# Changing a minibinder against a citrus pectinesterase inhibitor domain

The target is a pectinesterase inhibitor domain-containing protein from Citrus.

Target sequence: MSSVALLFVPLLLQSSISCSASASVSKIKTRLIKETCKHTEYYNLCVASLESDPRSLNADVKELAIILVELLQAKANETLWHVGDLFKKVSDPALYRFYGTCIEEYRAIVERQIPEAIDALQSGDYMVSKKDAEAAAAHADSCEEQFAGETQPFSDQNKAVHGLSLVTSSILGILG

Starting binder sequence: NELKKEVDELAKQVEELLEKKAEKGEGERARRRVERFFEFVLGDGDDDPELSIKAALWFIWRLQ

Folding the sequences together gives this model.
């Protein structure tokens, strides 16, 4: 019994239906992201960050929080290595203090706050993970404060870590 | 050679500050902090005397 003609027709319809269904699911999932991000002080950062990650299209609120912690981890790690590179390149002894302090602040985020937040999130302890996100924001702020009245060579990265940390904290507050 | 001599002198100053921290009961934490920072900045190698000087100067400030 040959089904070749039947397979050919469903394949064409399946391609068209699949495209339309994918667009509809994407629109529904984008609305969940936007509804979730309305709870944050940094709505545009929240939406842009989550929409940049394809896993967010099928995520519930807890999975969105996990994605945000992982985005925060990536940004904090990138910033840590950038500050390390600046420390290696700096020749002005007055700046050793600023970059050295920022290395320690970002190491606290990467090596303490983020691992604890991930473990707490996986155990459903949203209060602990929320406090870890807030501590990460405080570490980024402490680094930025080293440069008060001085050149700010990575201020955008500090702002991104601060914003992602507070977005993460707000979403973890929904869960907890 | 001149840079290596300065590294040795600054390393001695850091060690003296660590000994003062040990007298206050803080020595192990302070020493681990110094070691982890140098490990991060220098990586696996100690062949960069200028970077070693930089890290040592930062710790002389930080440990006071």
């Amino acid at each position: 019994m040959s089904s070749v003609a039947l397979l050919f027709v469903p394949l064409l319809l399946q391609s068209s239906i699949s495209c339309s269904a994918s667009a509809s699911v994407s629109k529904i999932k984008t609305r969940l992201i936007k509804e979730t991000c309305k709870h944050t002080e940094y709505y545009n950062l929240c939406v842009a960050s989550l929409e940049s990650d394809p896993r967010s299209l099928n995520a519930d609120v807890k999975e969105l929080a996990i994605i945000l912690v992982e985005l925060l981890q990536a940004k904090a790690n990138e910033t840590l290595w950038h500050v390390g590179d600046l420390f290696k390149k700096v020749s002005d002894p007055a700046l050793y203090r600023f970059y050295g302090t920022c290395i320690e602040e970002y190491r606290a985020i990467v090596e303490r706050q983020i691992p604890e937040a991930i473990d707490a999130l996986q155990s459903g302890d949203y209060m602990v993970s929320k406090k870890d996100a807030e501590a990460a924001a405080a570490h980024a702020d402490s680094c930025e404060e080293q440069f008060a009245g001085e050149t700010q060579p990575f201020s955008d990265q500090n702002k991104a870590v601060h914003g992602l940390s507070l977005v993460t904290s707000s979403i973890l507050g929904i869960l907890g | 050679n001149e840079l290596k001599k300065e590294v040795d002198e600054l390393a001695k100053q850091v060690e003296e500050l660590l000994e003062k921290k040990a007298e206050k009961g803080e020595g192990e934490r302070a020493r681990r902090r110094v070691e982890r920072f140098f490990e991060f900045v220098l990586g696996d190698g100690d062949d960069d005397p200028e970077l070693s000087i930089k890290a040592a100067l930062w710790f002389i400030w930080r440990l006071q």

All structures and binding outcomes here are computed rather than measured.

## Valine in place of Lys54

Q: Does valine in place of the binder's Lys54 impair predicted binding?

A: Yes, predicted binding is impaired. Lys54, in the binder's third helix, hydrogen-bonds to the target backbone at Phe87, Lys88 and Val90. Valine still rests against target Phe87 and Tyr96 but cannot form those bonds, which probably explains the loss.

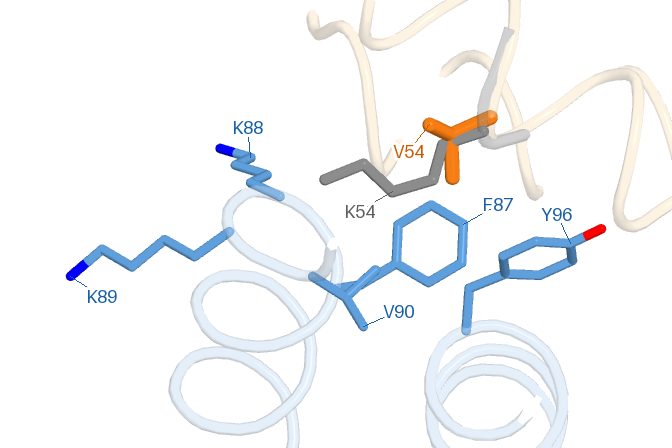
Valine (orange) in place of Lys54 (gray), with target residues including Phe87, Val90 and Tyr96 (blue). Throughout, dashed lines are the polar contacts of just the one model drawn; the description keeps to bonds found in a majority of the models.

## Isoleucine in place of Lys54

Q: Briefly, how does isoleucine in place of the binder's Lys54 change modelled binding?

A: It erodes modelled binding. Isoleucine reaches target Val90 as well as Phe87 and Tyr96, but the hydrogen bonds are again missing. Extra nonpolar contact seems a poor substitute for lysine's amino group.

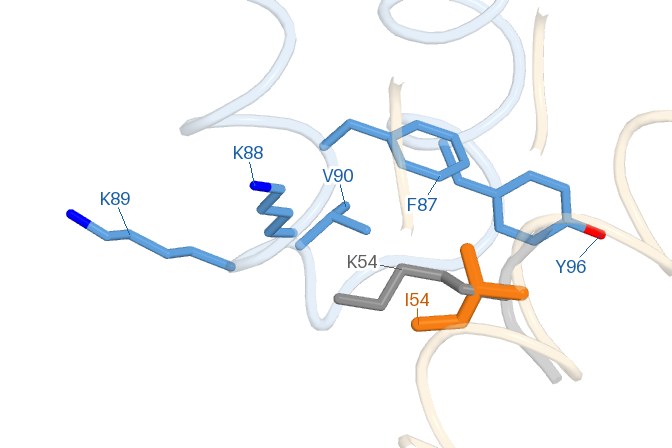
Isoleucine in place of Lys54, with target Phe87, Val90 and Tyr96.

## Alanine in place of Phe37

Q: How would binding shift if the binder took on alanine in place of Phe37?

A: It is predicted to weaken. From the second helix, Phe37 lies against target Phe87, Gly100, Ile103 and Glu104. Alanine only grazes target Arg107, likely leaving the ring's space empty. Binder Trp58 also loses its hydrogen bond to the backbone of target Arg97.

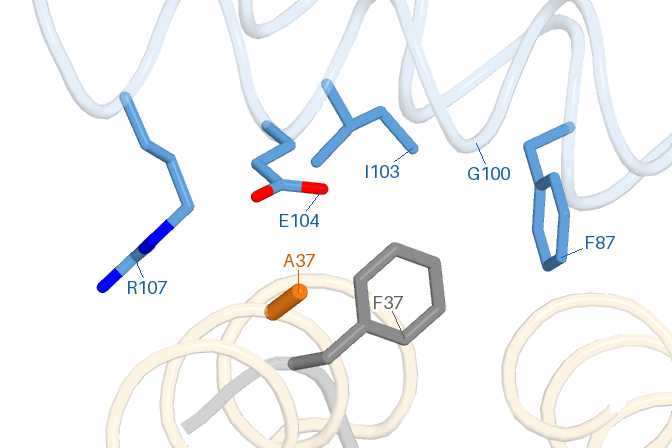
Alanine in place of Phe37, with target Phe87, Gly100, Ile103 and Arg107.

## Methionine in place of Phe40

Q: Should methionine in place of the binder's Phe40 go into affinity maturation?

A: No; it is predicted to undermine binding. Phe40, in the second helix, spans target Leu80, Trp81, Gly84, Ile103 and Arg107. Methionine keeps only Leu80 and Trp81, suggesting that a slender chain cannot cover this patch as a ring does.

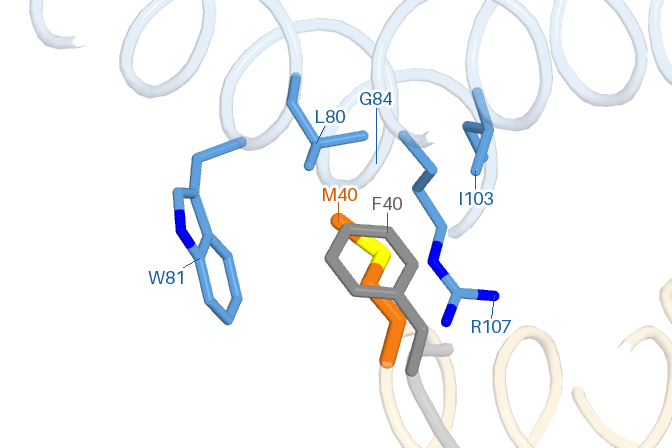
Methionine in place of Phe40, with target Leu80, Trp81, Ile103 and Arg107.

## Methionine in place of Val41

Q: With methionine in place of the binder's Val41, does predicted binding go down?

A: No, predicted binding stays about level, so valine remains. This second-helix position extends its reach from target Phe87 to Gly84 and Lys88, while binder Phe37 loses contact with target Glu104. The gains and the loss may cancel.

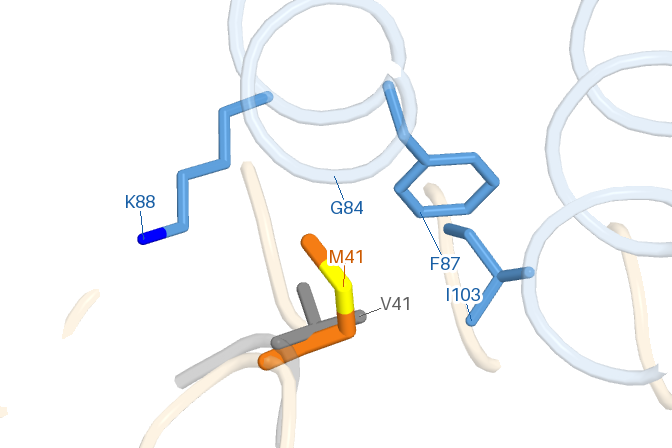
Methionine in place of Val41, with target Gly84, Phe87 and Lys88.

## Tyrosine in place of Phe37

Q: Does tyrosine in place of the binder's Phe37 impair computed binding?

A: Yes, computed binding is severely impaired. The design cannot be placed reliably on the target, so contacts offer no explanation. Possibly the added hydroxyl fits badly where phenylalanine meets target Phe87, Gly100 and Ile103.

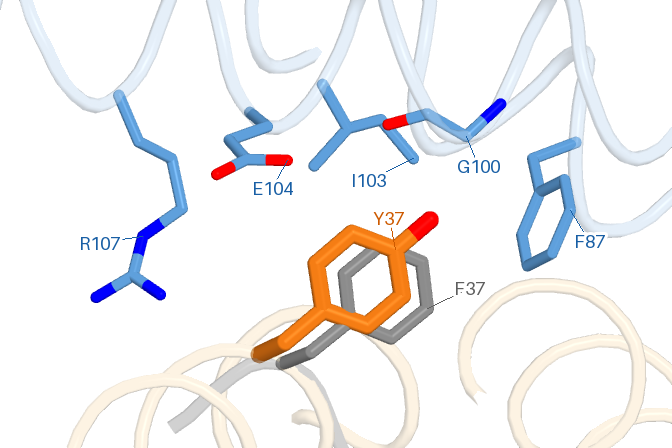
Tyrosine in place of Phe37, with target Phe87, Gly100, Ile103 and Glu104.

## Lysine in place of Arg36

Q: How does lysine in place of the binder's Arg36 change predicted binding?

A: It boosts predicted binding, making this the best design so far. Arg36, in the second helix, forms a salt bridge with target Glu111 and a backbone hydrogen bond with target Arg107. Lysine gives these up and leans against Arg107, while binder Ala55 loosens its contact with target Phe87. Either side chain puts positive charge near Arg107, so the contacts do not readily explain the gain.

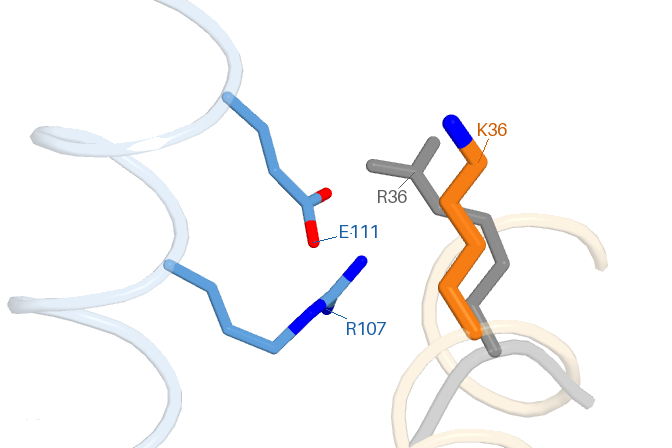
Lysine in place of Arg36, with target Arg107 and Glu111.

## Isoleucine in place of Ala55

Q: How would binding shift if the binder, now carrying Lys36, took on isoleucine in place of Ala55?

A: It is predicted to strengthen, and Ile55 joins the best design so far. Alanine, in the third helix, hardly reaches target Phe87, whereas isoleucine settles against it, plausibly filling a nonpolar gap. Binder Val41 also gains contact with target Lys88. Binder Trp58 meets Phe87 but loses its hydrogen bond to the backbone of target Arg97.

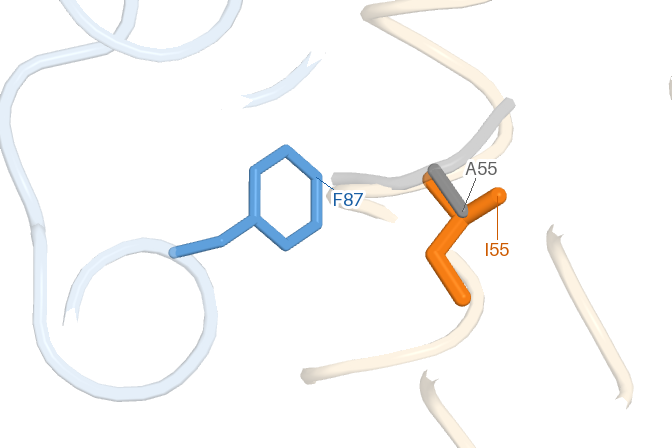
Isoleucine in place of Ala55, with target Phe87.

## Leucine in place of Val41

Q: Should leucine in place of the binder's Val41 go into affinity maturation?

A: It is optional; predicted binding is about the same, and valine stays. Leucine keeps valine's contacts with target Phe87 and Lys88 and adds Gly84 and Ile103. As with methionine, a wider reach here brings no evident benefit.

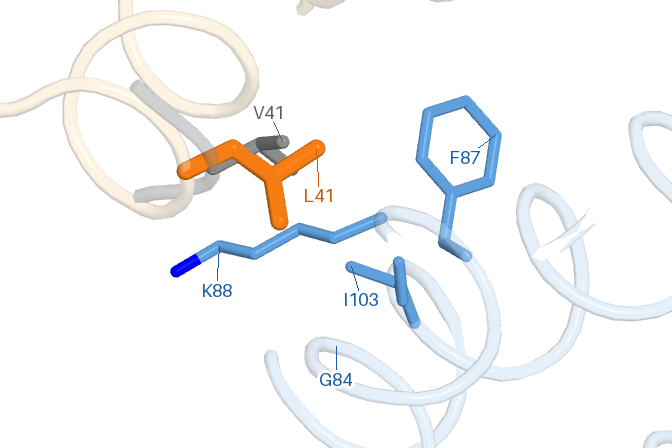
Leucine in place of Val41, with target Gly84, Phe87, Lys88 and Ile103.

## Tryptophan in place of Phe37

Q: With tryptophan in place of the binder's Phe37, does modelled binding go down?

A: Yes, modelled binding goes down. Tryptophan retains phenylalanine's partners and adds a hydrogen bond to target Glu104. However, binder Arg33 no longer lies snugly against Glu104, and binder Phe40 loses target Arg107, so the larger ring may disturb its neighbours.

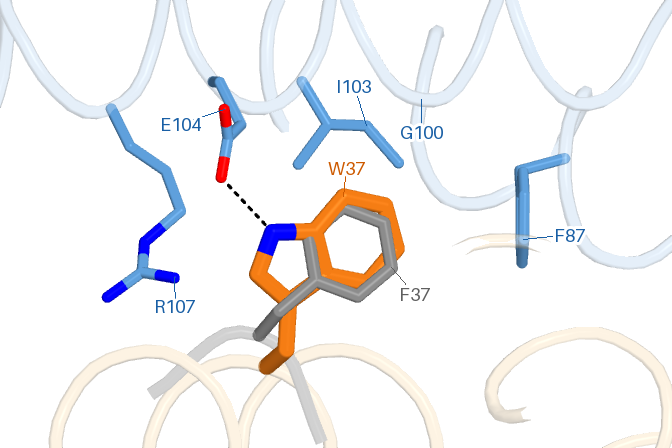
Tryptophan in place of Phe37, with target Phe87, Ile103, Glu104 and Arg107.

## Phenylalanine in place of Ile55

Q: Does phenylalanine in place of the binder's Ile55 impair predicted binding?

A: Yes, predicted binding is greatly impaired. Isoleucine sits firmly against target Phe87, but phenylalanine only brushes it. Since alanine also falls short here, shape seems to matter: the rigid ring may not fit where a branched chain does.

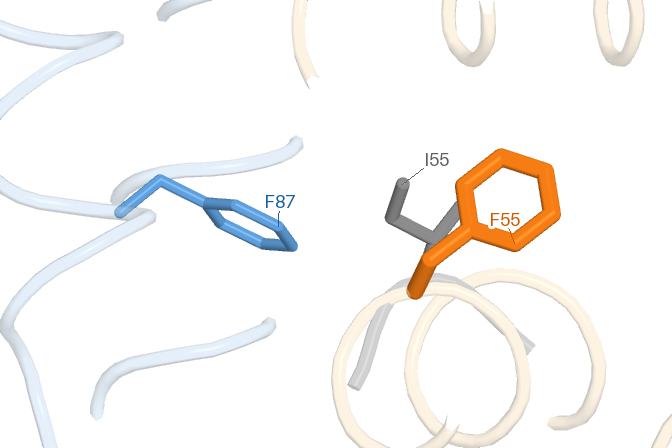
Phenylalanine in place of Ile55, with target Phe87.

## Serine in place of Arg33

Q: Briefly, how does serine in place of the binder's Arg33 change computed binding?

A: It leaves computed binding about as is, and arginine is retained. This second-helix position loses its salt bridge to target Glu104, with serine only skimming Glu104 and Arg107. Binder Arg62 comes to rest against Glu104, which may compensate.

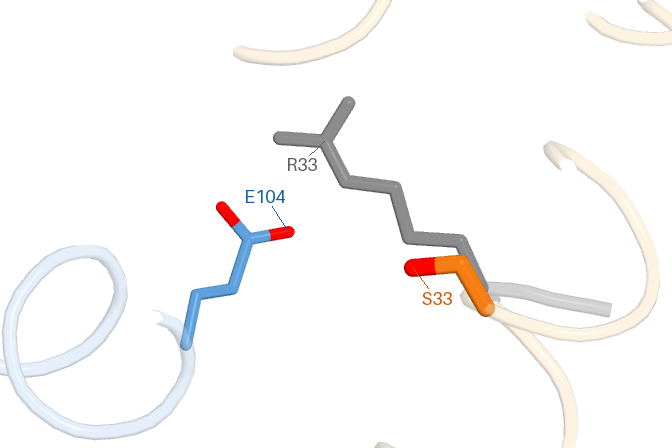
Serine in place of Arg33, with target Glu104.

## Leucine in place of Phe37

Q: How would binding shift if the binder took on leucine in place of Phe37?

A: It is expected to weaken sharply. Leucine holds target Ile103 but loses Phe87, Gly100 and Glu104, and binder Trp58 also parts from Phe87. The site appears to favor phenylalanine's particular shape, though the contacts do not explain why leucine costs more than alanine does in the starting binder.

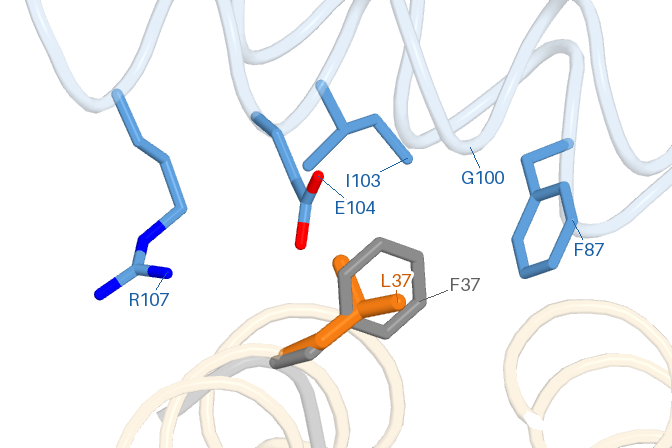
Leucine in place of Phe37, with target Phe87, Gly100, Ile103 and Glu104.

## Lysine in place of Leu51

Q: Should lysine in place of the binder's Leu51 go into affinity maturation?

A: No; it is expected to undermine binding. Leu51, in the third helix, lies against target Phe87 and Lys88. Lysine keeps only Lys88, and binder Trp58 loses Phe87 too, despite regaining its bond to the backbone of target Arg97. Reduced nonpolar cover over Phe87 is a likely cause.

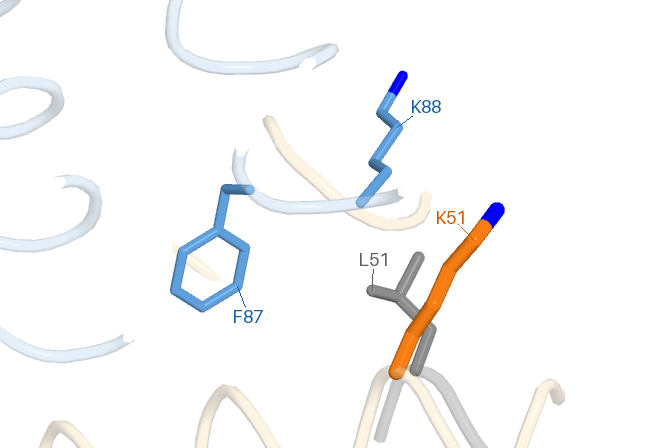
Lysine in place of Leu51, with target Phe87 and Lys88.

## Phenylalanine in place of Lys54

Q: With phenylalanine in place of the binder's Lys54, does predicted binding go down?

A: Yes, predicted binding falls steeply. No dependable arrangement of the complex emerges, so the new contacts are unknown. Phenylalanine cannot supply lysine's hydrogen bonds to the target backbone at Phe87, Lys88 and Val90, and its bulk may add to the harm.

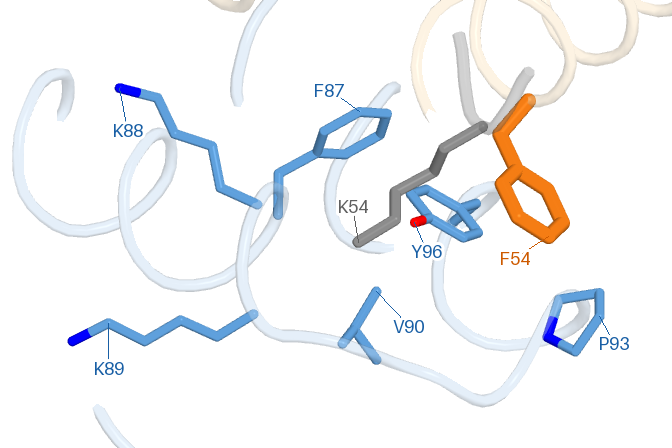
Phenylalanine in place of Lys54, with target Phe87, Val90, Pro93 and Tyr96.

## Asparagine in place of Trp61

Q: Does asparagine in place of the binder's Trp61 impair modelled binding?

A: Yes, modelled binding is badly impaired. Trp61, late in the third helix, rests against target Arg97. Asparagine finds no lasting partner on the target, and binder Trp58 loses target Phe87. Lost contact need not be the cause, since asparagine is a poor helix former and may unsettle this segment.

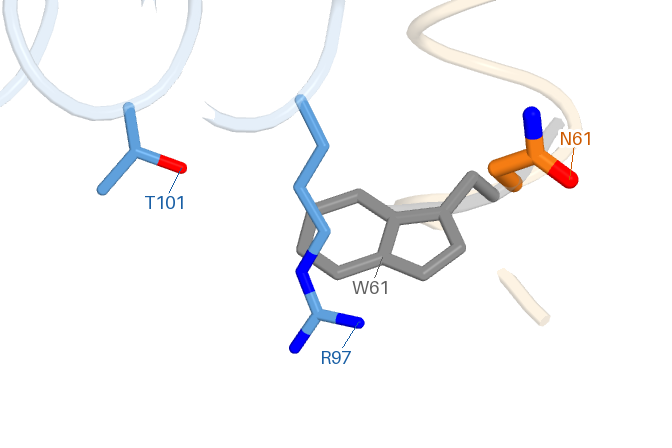
Asparagine in place of Trp61, with target Arg97 and Thr101.

## Tyrosine in place of Trp58

Q: How does tyrosine in place of the binder's Trp58 change predicted binding?

A: It boosts predicted binding, and Tyr58 joins Lys36 and Ile55 in the best design so far. From the third helix, tryptophan contacts target Phe87, Tyr96, Arg97, Gly100 and Glu104, and hydrogen-bonds to Tyr96's backbone. Tyrosine leaves Phe87 and Tyr96, adds Thr101, and hydrogen-bonds to Glu104 and Gly100's backbone. Binder Phe59 also meets target Glu104, while binder Arg62 loses its salt bridge there. A smaller ring with a hydroxyl seems to suit this partly polar surface.

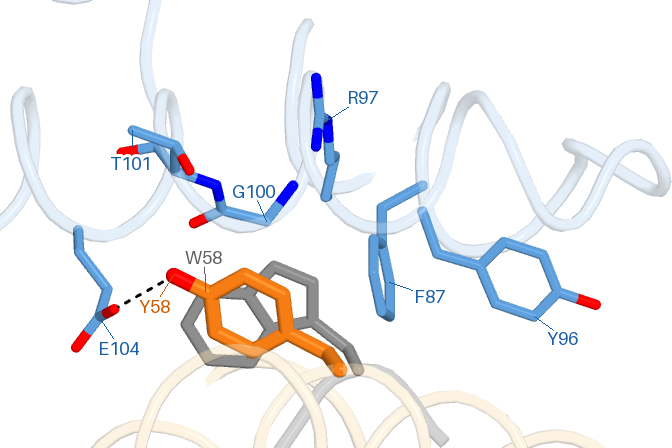
Tyrosine in place of Trp58, with target Arg97, Gly100, Thr101 and Glu104.

## Valine in place of Tyr58

Q: How would binding shift if the binder took on valine in place of Tyr58?

A: It is predicted to weaken. Valine touches target Phe87, Tyr96 and Gly100 but gives up Arg97, Thr101, Glu104 and tyrosine's hydrogen bonds. Binder Arg62 picks up target Thr101 and Glu104, apparently without making up for the ring and its hydroxyl.

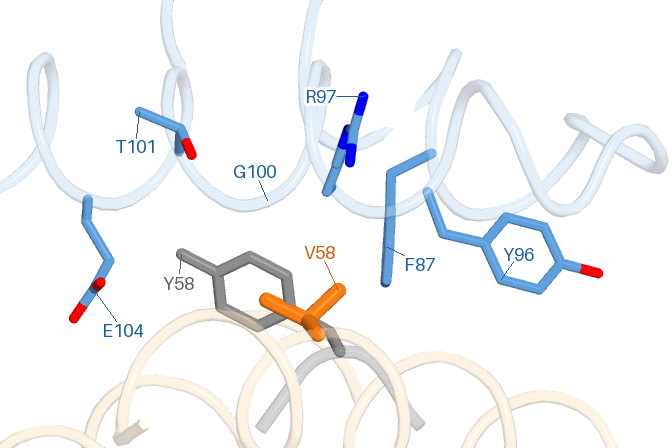
Valine in place of Tyr58, with target Phe87, Tyr96, Gly100 and Glu104.

## Alanine in place of Trp61

Q: Should alanine in place of the binder's Trp61 go into affinity maturation?

A: It is optional; predicted binding is essentially unaffected, and tryptophan stays. Like asparagine, alanine loses target Arg97, so that contact looks dispensable. Alanine's preference for helices may explain the difference, although this design also carries Tyr58, which the asparagine design lacks.

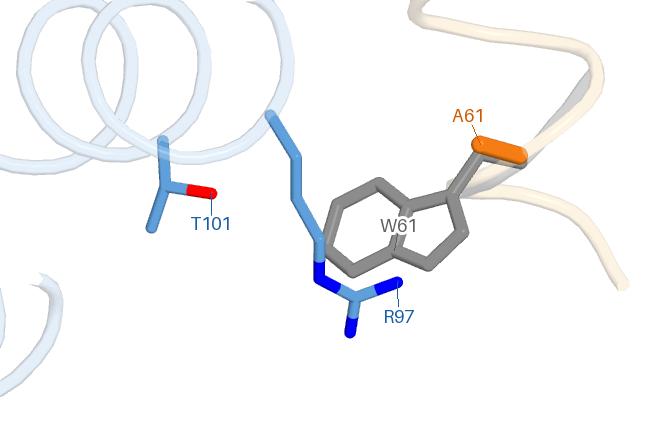
Alanine in place of Trp61, with target Arg97 and Thr101.

## What this target wants from a binder

The best design overall has lysine in place of Arg36, isoleucine in place of Ala55 and tyrosine in place of Trp58. It is predicted to bind far better than the starting binder, and its interface is modelled with confidence.

Final binder sequence: NELKKEVDELAKQVEELLEKKAEKGEGERARRRVEKFFEFVLGDGDDDPELSIKIALYFIWRLQ

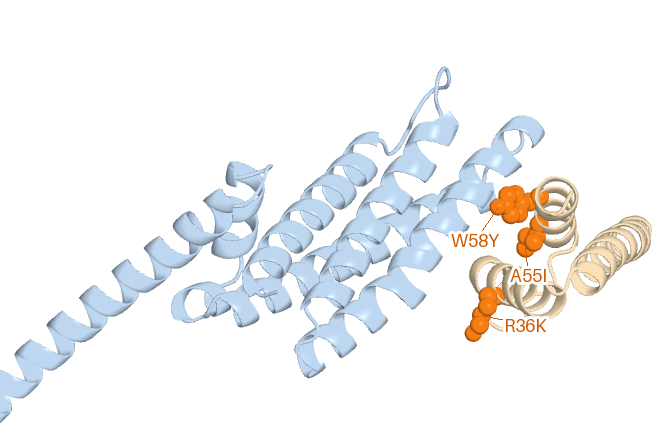
The whole final complex, with the target pale blue, the binder pale orange and the changed side chains as orange spheres.

The predictions favor closely fitted nonpolar side chains around target Phe87 and Ile103. On the binder, that means phenylalanine at 37 and 40, leucine at 51 and isoleucine at 55. They also favor hydrogen bonds on either side of this core, from binder Lys54 to the backbone where a target helix runs into a loop, and from binder Tyr58 to target Gly100 and Glu104. Lysine is preferred to arginine at binder position 36, for unclear reasons.

Other binder positions allow more freedom: 41 tolerates methionine or leucine, 33 serine, and 61 alanine. The predictions argue against alanine or tryptophan at 37, methionine at 40, lysine at 51, nonpolar residues at 54 and valine at 58. They most strongly disfavor tyrosine or leucine at 37, phenylalanine at 54 or 55, and asparagine at 61.